Client: What surface of the target does the binder cover?

Consultant: The site in question is a patch of beta strands, their surrounding loops and a little helix, on a protein-glutamine gamma-glutamyltransferase from Bacillota. The structures and binding changes all come from computation, not measurement.

Client: The target sequence is: MSFESSLRANILEAARDMNTGGTRFANFRNSRCNDKYWHLTNQGGFLLKKGVTPAAGIKDIFVHGPKYAFECAVAVVILMYKAVLDTIGEESFNTLFPDLELYSWNNDRDLGLTNRVIDSGYALPGDILYFKNPDVNRDKLEWQGENVIKMGNDLYYGHGLGIKNAAGMIKALNRQRHADADESAYLEDQITYPNYAYLAQYAPAEMRNHQELSLRAGSRREPLLYAQINDLLYFI

The starting binder, a nanobody, is: EVQLVESGGGQVETGGSLRLSCQASGSPLSLYDVAWFRQRPGKEREFVATIGNRGGKTTYGSSVKGRFTISRDNAKSTVYLQMNSLKPEDTAVYYCYADQRIFRSWGQGTQVTVSS

In silico complex, binder last:
């Protein structure tokens, strides 16, 4: 399995784990974290405490989920860090991300996020997409949109909304519009994903050797292989 | 990623007006919903106003509606907050905030002081 396929599989697994792990939705004003591992910043983000390893901090969110509440953009950041941790291992993860603040993607440049303005139909499982809610009720601005992980063919995970198809996401967001709303929520034609080539440099030796052997055998890029069980996709 | 620099803060008497500017660089402002927040002394940051990435859709906090107007000029990479009929309770550090899904950026803030 290529590095990209492995990381995508771990993104899906992290999303499934967060969905059932007891973490709660909150806007930045009402964010919560486990203060054994994280400082809650004035902006509502989580800054890793001195003396706590990055891996320990990220793992705690999945072990003690009920101690955490955050909004959907932070959820995606957390999922990506967890997937990278599970793919490259603790030692490499702690080396790559020695100081963490869980707030926004542009504060976490080491994940190397890439955004493409392109038909959302090109998205692959593990990609980040966004449902936009233009007529959101102003008292509920945390619902101005929903960052999601593509989980399957028509299946998305959004923190606070769970796993739903596109119609279900749109229906849920439309309930959060003001009384005079005339524009529906919709899935944007933008696809976002981490920099797989950059992160692959930190992969375990056996994973790098597998990728190199594929190239030396004169084969093309290894295709993404996955299976579908119910409405969820699993990379093989 | 987008970088934001606020300007236009200062001291003004009750009933006066100020216009805050938020200059963006590093990324096209047209990709971002933009908001103003403020932090009054001893208080948490609170929502002031927001404007959609293409303009046209604006939302205001109840304490400023009718007095404050948010606008944007994507060609100049700038968002404005026109503040009229200022009151002492509007004294705060005002922050510009840009949001494109998981990409978000805060400015460093500009102080507004409304004297009686």
């Amino acid at each position: 399995m290529s590095f990209e396929s492995s990381l995508r599989a771990n993104i899906l697994e992290a999303a499934r784990d967060m969905n059932t792990g007891g973490t709660r939705f909150a806007n930045f004003r009402n964010s919560r974290c486990n203060d054994k591992y994280w400082h809650l910043t004035n902006q509502g983000g989580f800054l890793l405490k001195k003396g706590v390893t990055p891996a320990a901090g990220i793992k705690d969110i999945f072990v003690h989920g009920p101690k955490y509440a955050f909004e959907c953009a932070v959820a995606v950041v957390i999922l990506m860090y967890k997937a990278v941790l599970d793919t490259i291992g603790e030692e490499s993860f702690n080396t790559l991300f020695p100081d963490l603040e869980l707030y926004s993607w542009n504060n976490d440049r080491d994940l190397g996020l890439t955004n493409r303005v392109i038909d959302s139909g090109y998205a692959l499982p593990g990609d980040i997409l966004y449902f936009k809610n233009p007529d959101v009720n102003r008292d509920k601005l945390e619902w101005q949109g929903e960052n999601v992980i593509k989980m399957g063919n028509d299946l998305y995970y959004g923190h606070g909304l769970g796993i739903k198809n596109a119609a279900g996401m749109i229906k849920a967001l439309n309930r959060q519009r003001h009384a005079d709303a005339d524009e529906s929520a919709y899935l944007e034609d933008q696809i976002t994903y981490p920099n797989y080539a950059y992160l692959a440099q930190y992969a375990p030796a056996e994973m790098r050797n597998h990728q190199e052997l594929s190239l030396r055998a004169g084969s093309r890029r290894e295709p993404l292989l996955y299976a579908q069980i119910n409405d969820l996709l699993y990379f093989i | 990623e987008v970088q934001l620099v606020e300007s236009g803060g200062g001291q003004v008497e009750t009933g006066g007006s100020l216009r805050l500017s938020c200059q963006a660089s590093g990324s096209p402002l047209s990709l971002y919903d933009v908001a103003w927040f403020r932090q009054r002394p001893g208080k948490e940051r609170e929502f002031v106003a927001t404007i959609g990435n293409r303009g046209g859709k604006t939302t205001y906090g109840s304490s400023v509606k009718g007095r404050f107007t948010i606008s944007r000029d994507n060609a100049k990479s700038t968002v404005y907050l026109q503040m009229n009929s200022l009151k002492p309770e509007d004294t705060a550090v005002y922050y510009c905030y840009a949001d494109q899904r998981i990409f978000r950026s805060w400015g460093q803030g500009t102080q507004v002081t409304v004297s009686s």

Consultant: Numbering runs sequentially along each chain, without an antibody scheme. Every replacement is in the binder, and each mutant is compared with the template, the best design so far.

Client: Does p.Asn53Tyr+p.Tyr97Thr+p.Arg104Ala gain or lose affinity?

Consultant: It is predicted to lose affinity. It puts a ring in CDR2 and removes a ring and a positive charge from CDR3. Neither it nor the starting design docks convincingly, so no contacts explain the loss.

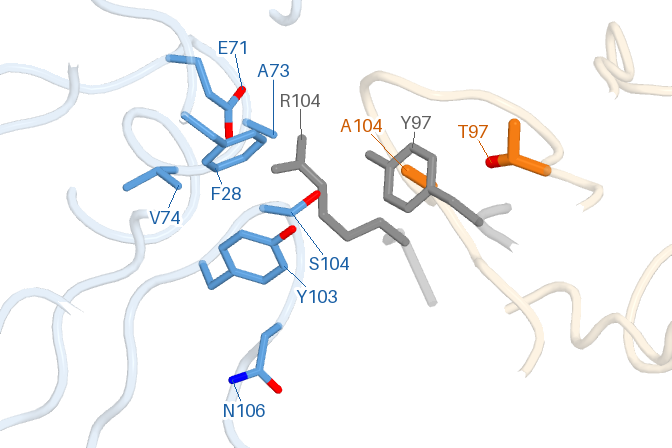
Binder replacements p.Arg104Ala and p.Tyr97Thr with target Glu71, Ala73 and Tyr103; old side chains are gray, new ones orange and target residues blue. Here and below, any dashes link polar atoms that lie close in one sampled model; some don't hold up in repeat predictions, and the text doesn't count them.

Client: What does p.Asp33Gln+p.Asp99Leu do to affinity?

Consultant: It reduces it, by prediction. CDR1 and CDR3 each give up a negative charge, but the binder's placement stays uncertain.

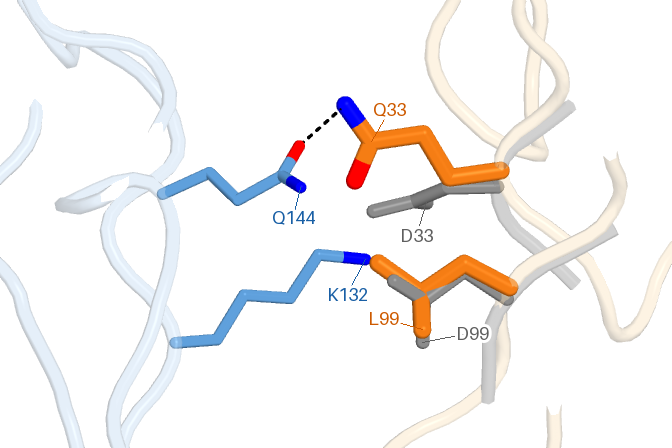
Binder replacements p.Asp33Gln and p.Asp99Leu with target Lys132 and Gln144.

Client: Does p.Asp33Leu+p.Gln100Ile outperform the template at binding?

Consultant: No, it is expected to underperform. Two polar side chains, in CDR1 and CDR3, become hydrophobic, with no reliable docking to interpret.

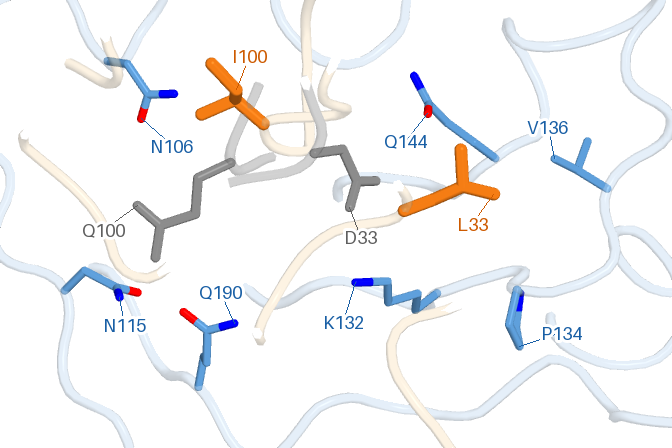
Binder replacements p.Gln100Ile and p.Asp33Leu with target Asn115, Lys132 and Gln190.

Client: Any binding benefit from p.Arg101Gln+p.Arg104Leu?

Consultant: None; it is a predicted liability. CDR3 sheds two positive charges, and the complex remains ill defined.

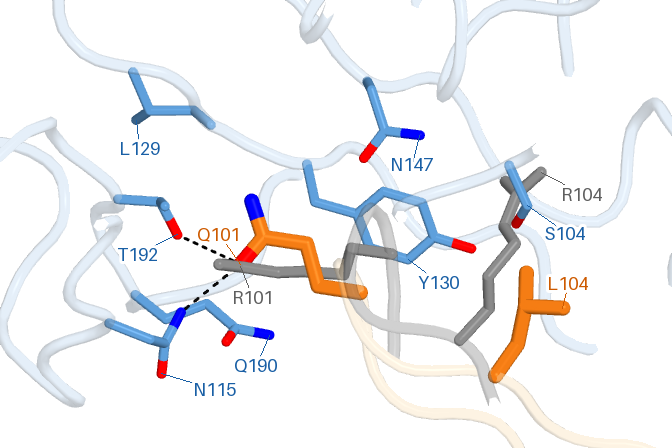
Binder replacements p.Arg101Gln and p.Arg104Leu with target Ser104, Tyr130 and Asn147.

Client: Does p.Asp33Lys+p.Thr59Gln enhance binding?

Consultant: No, modelled binding falls. This reverses a charge in CDR1 and lengthens a polar side chain in CDR2, again without trustworthy contacts.

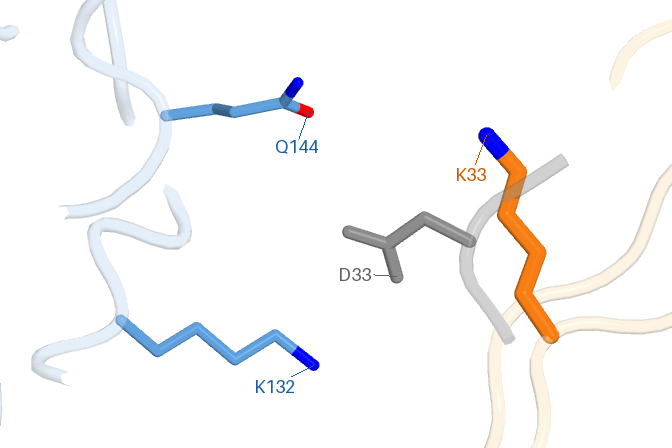
Binder replacement p.Asp33Lys with target Lys132 and Gln144.

Client: Is affinity gained or lost with p.Arg101Lys+p.Ile102Thr?

Consultant: Lost, according to the prediction. In CDR3, position 101 stays long and positive while 102 turns smaller and polar. The binder finds no settled position, so the starting design remains the template.

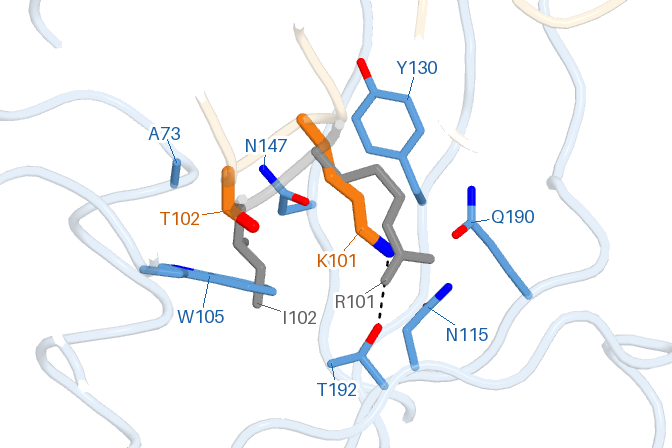
Binder replacements p.Arg101Lys and p.Ile102Thr with target Trp105, Tyr130 and Asn147.

Client: How does p.Gly52Leu+p.Gln100Tyr+p.Arg101Gly affect affinity?

Consultant: It raises predicted affinity greatly, and a well-defined complex appears. The binder's Leu52, in CDR2, rests on target Pro134, a natural hydrophobic pairing. In CDR3, Tyr100 lies against target Asn115 and Gln190 and hydrogen-bonds to Asn115; tyrosine suits such a surface, offering both a flat ring and a hydroxyl. Binder Gly101 only grazes target Ala73, Tyr130 and Asn147.

Glycine may let the loop settle where arginine, glutamine and lysine take too much room, though credit cannot be divided among the replacements. All three enter the template.

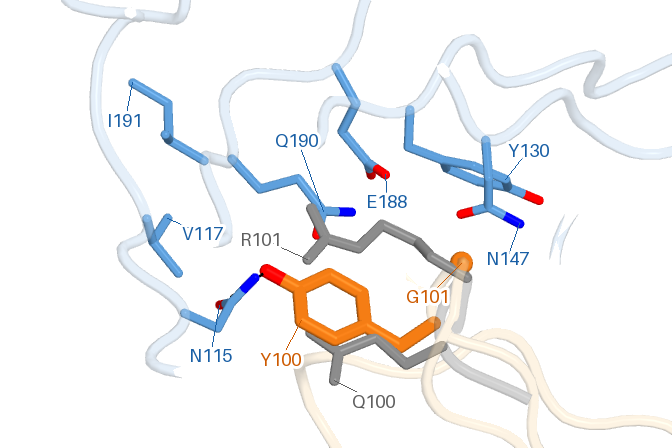
Binder replacements p.Arg101Gly and p.Gln100Tyr with target Asn115, Tyr130, Asn147 and Gln190.

Client: Does p.Tyr100Ala+p.Ile102Leu+p.Phe103His bind better than that template?

Consultant: No, it is computed to underperform. All three positions are in CDR3. Ala100 loses the tyrosine's packing and its bond to target Asn115, making just a backbone hydrogen bond to target Gln190. Leu102 keeps the backbone bond to target Asn147 and the contact with Val76, but trades Val77 and Trp105 for Ala73 and Ile128. Where binder Phe103 sits against target Trp105, Asn115 and Thr192, histidine leaves Trp105 and hydrogen-bonds to Thr192.

Elsewhere, binder Leu31 gains contact with target Val117 and binder Asn53 bonds to target Glu188, while the salt bridge from binder Glu44 to target Arg29 disappears. The new contacts apparently cannot make up for that and the lost aromatic packing.

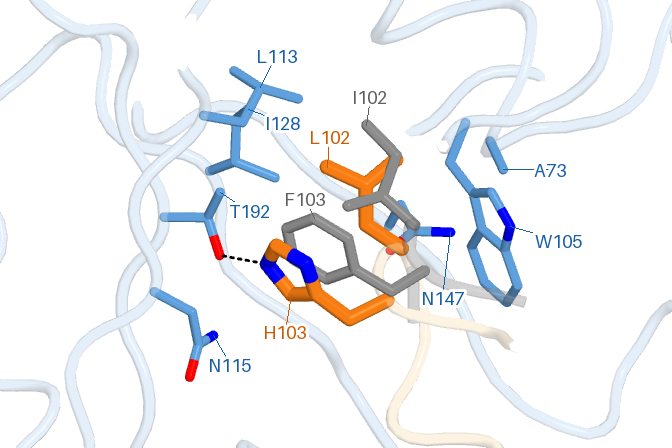
Binder replacements p.Ile102Leu and p.Phe103His with target Trp105, Asn115, Asn147 and Thr192.

Client: Is there a binding benefit from p.Asn53Phe?

Consultant: None; it is a severe predicted liability. The binder's Asn53, in CDR2, hydrogen-bonds to target Lys132. Phenylalanine cannot replace that bond, and the complex loses definition. The position probably needs a compact polar side chain. The earlier tyrosine mutant is consistent with that, although it carries other changes.

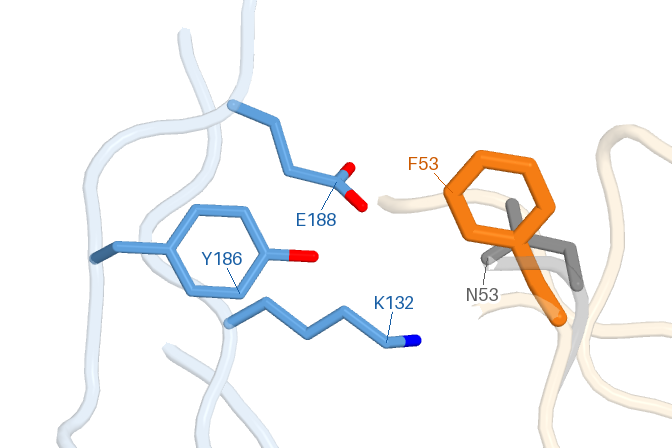
Binder replacement p.Asn53Phe with target Lys132, Tyr186 and Glu188.

Client: Is binding enhanced by p.Thr59Val+p.Asp99Val?

Consultant: Yes, predicted binding improves, and both replacements join the template. Binder position 59, in CDR2, leans on target Arg138 before and after; valine has threonine's shape and may better suit the hydrocarbon stretch of the arginine. In CDR3, Asp99 hydrogen-bonds to target Gln144, whereas Val99 merely brushes it. That bond seems dispensable, but the contacts do not really explain the gain.

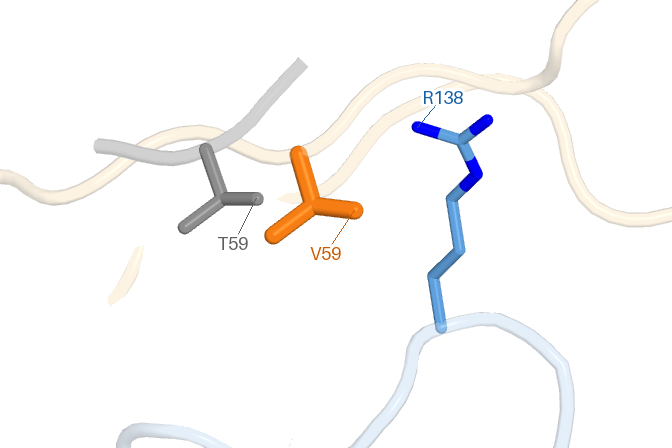
Binder replacement p.Thr59Val with target Arg138.

Client: Does p.Tyr97Asn gain or lose affinity?

Consultant: It gains predicted affinity and becomes the template. The binder's Tyr97, at the base of CDR3, hardly reaches target Tyr103, and asparagine makes no lasting target contact.

The differences lie elsewhere. Binder framework residues Phe37 and Phe47 now meet target Leu141 and Arg138, respectively, and binder Lys65 no longer sits near the like-charged Arg138. In exchange, binder Phe103 leaves target Leu113, and binder Arg104 loses a backbone hydrogen bond to target Asn106. The binder plausibly reseats itself. Threonine here belongs to a losing mutant on the starting background, so I would not assume any smaller residue works.

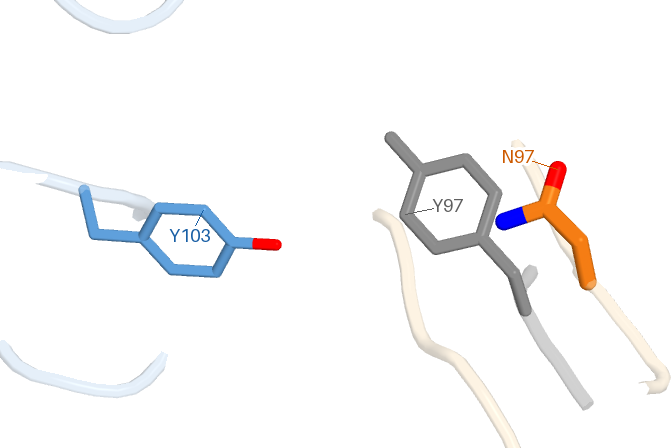
Binder replacement p.Tyr97Asn with target Tyr103.

Client: What happens to affinity with p.Lys57His+p.Ile102Ser?

Consultant: The prediction reduces it sharply, and the docking becomes unreliable. In the template, CDR2's Lys57 forms salt bridges with target Asp135, Asp182 and Glu183. Histidine is shorter and mostly neutral, a poor match for that acidic cluster. CDR3's Ile102 nestles against target Trp105 and Asn147, and serine offers little hydrophobic surface, although it could still make the backbone bond to Asn147. Either replacement, or both, could be responsible.

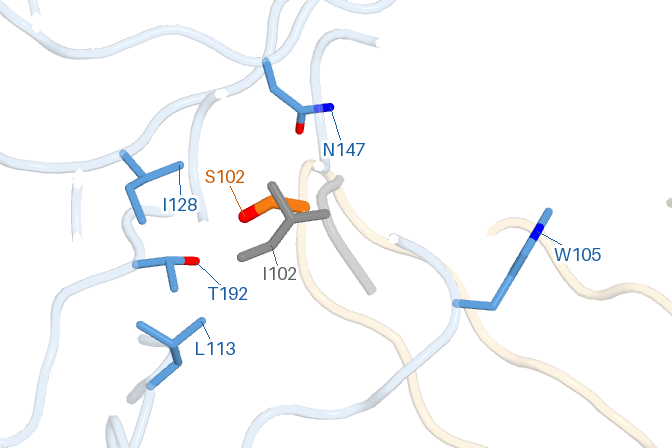
Binder replacement p.Ile102Ser with target Trp105, Ile128 and Asn147.

Client: Does p.Gly101Tyr outperform the template?

Consultant: No, it is predicted to underperform badly. The binder's Gly101, in CDR3, skims target Tyr130, Asn147, Glu188 and Gln190, and with tyrosine no credible arrangement remains. Such light contact need not mean spare room. The loop probably requires glycine's small size or backbone freedom, which also fits the uncertain docking with arginine, glutamine and lysine here.

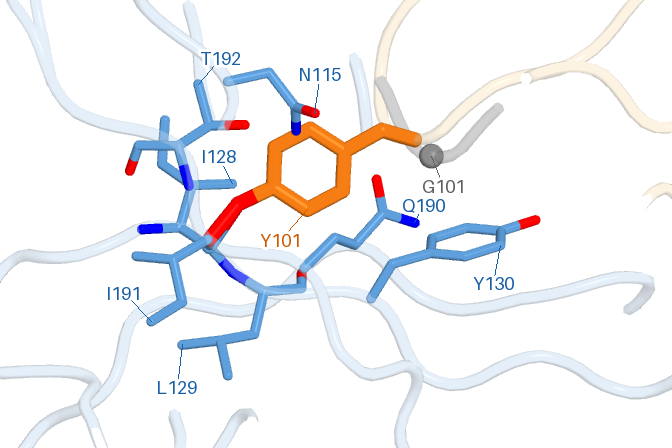
Binder replacement p.Gly101Tyr with target Tyr130, Gln190 and Thr192.

Client: Any benefit to binding from p.Leu52Phe+p.Phe103Ser?

Consultant: None; the computed penalty is large, and the binder's placement becomes doubtful. CDR2's Leu52 fits against target Pro134, where a rigid ring may be awkward. CDR3's Phe103 covers target Asn115 and Thr192, which serine is too small to do. Their separate effects are unknown.

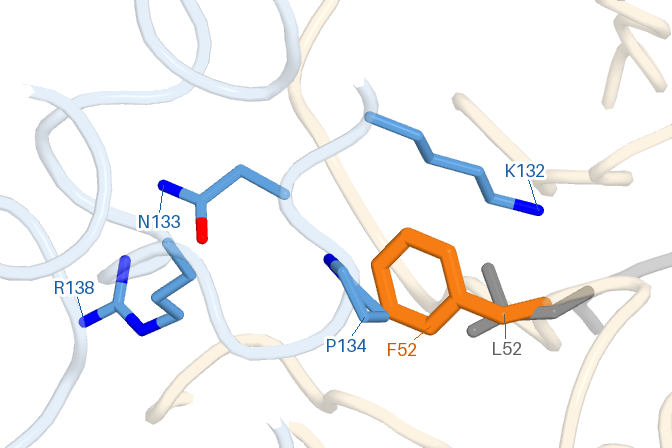
Binder replacement p.Leu52Phe with target Lys132, Pro134 and Arg138.

Client: Which design is best overall?

Consultant: The one carrying p.Gly52Leu+p.Thr59Val+p.Tyr97Asn+p.Asp99Val+p.Gln100Tyr+p.Arg101Gly. It has a confidently modelled interface and is predicted to bind far better than the starting design.

Its sequence is: EVQLVESGGGQVETGGSLRLSCQASGSPLSLYDVAWFRQRPGKEREFVATILNRGGKTVYGSSVKGRFTISRDNAKSTVYLQMNSLKPEDTAVYYCNAVYGIFRSWGQGTQVTVSS

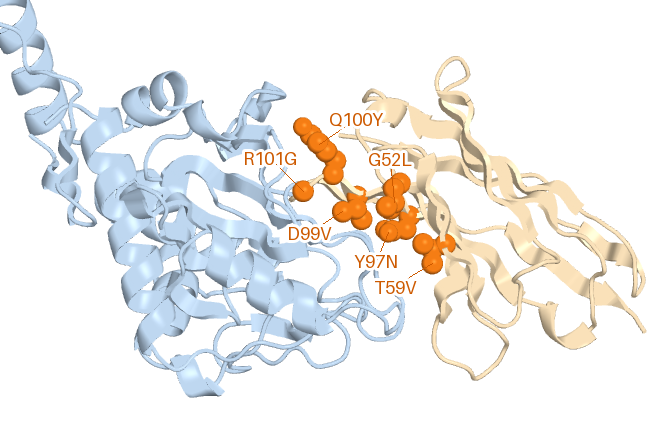
The whole final complex, with the target pale blue, the binder pale orange and side chains that differ from the start as orange spheres.

Client: What does this target want from a binder?

Consultant: The predictions favor a CDR3 with glycine at 101 and large packing residues around it: Tyr100 on target Asn115 and Gln190, Ile102 on target Trp105 and Asn147, and Phe103 on target Asn115 and Thr192. Asn97 is preferred to tyrosine despite making no steady contact.

They also favor hydrophobic contacts along the target's loops: binder Leu52 on Pro134, binder Val59 and Phe47 on Arg138, and binder Phe37 and Phe47 on Leu141. Binder Arg54 adds packing against target Tyr186.

Polar and charged partners complete the modelled interface. Binder Asn53 and Asp33 engage target Lys132, binder Lys57 meets the acidic cluster, binder Glu44 pairs with target Arg29, and binder Arg104 with target Glu71. These charge pairs are not tested singly.

The clearest things to avoid, by prediction, are an aromatic ring at binder position 53 or 101. With less certainty, because those replacements come in combination, the predictions argue against shrinking Tyr100, Ile102 or Phe103, enlarging Leu52, or removing the charge of Lys57.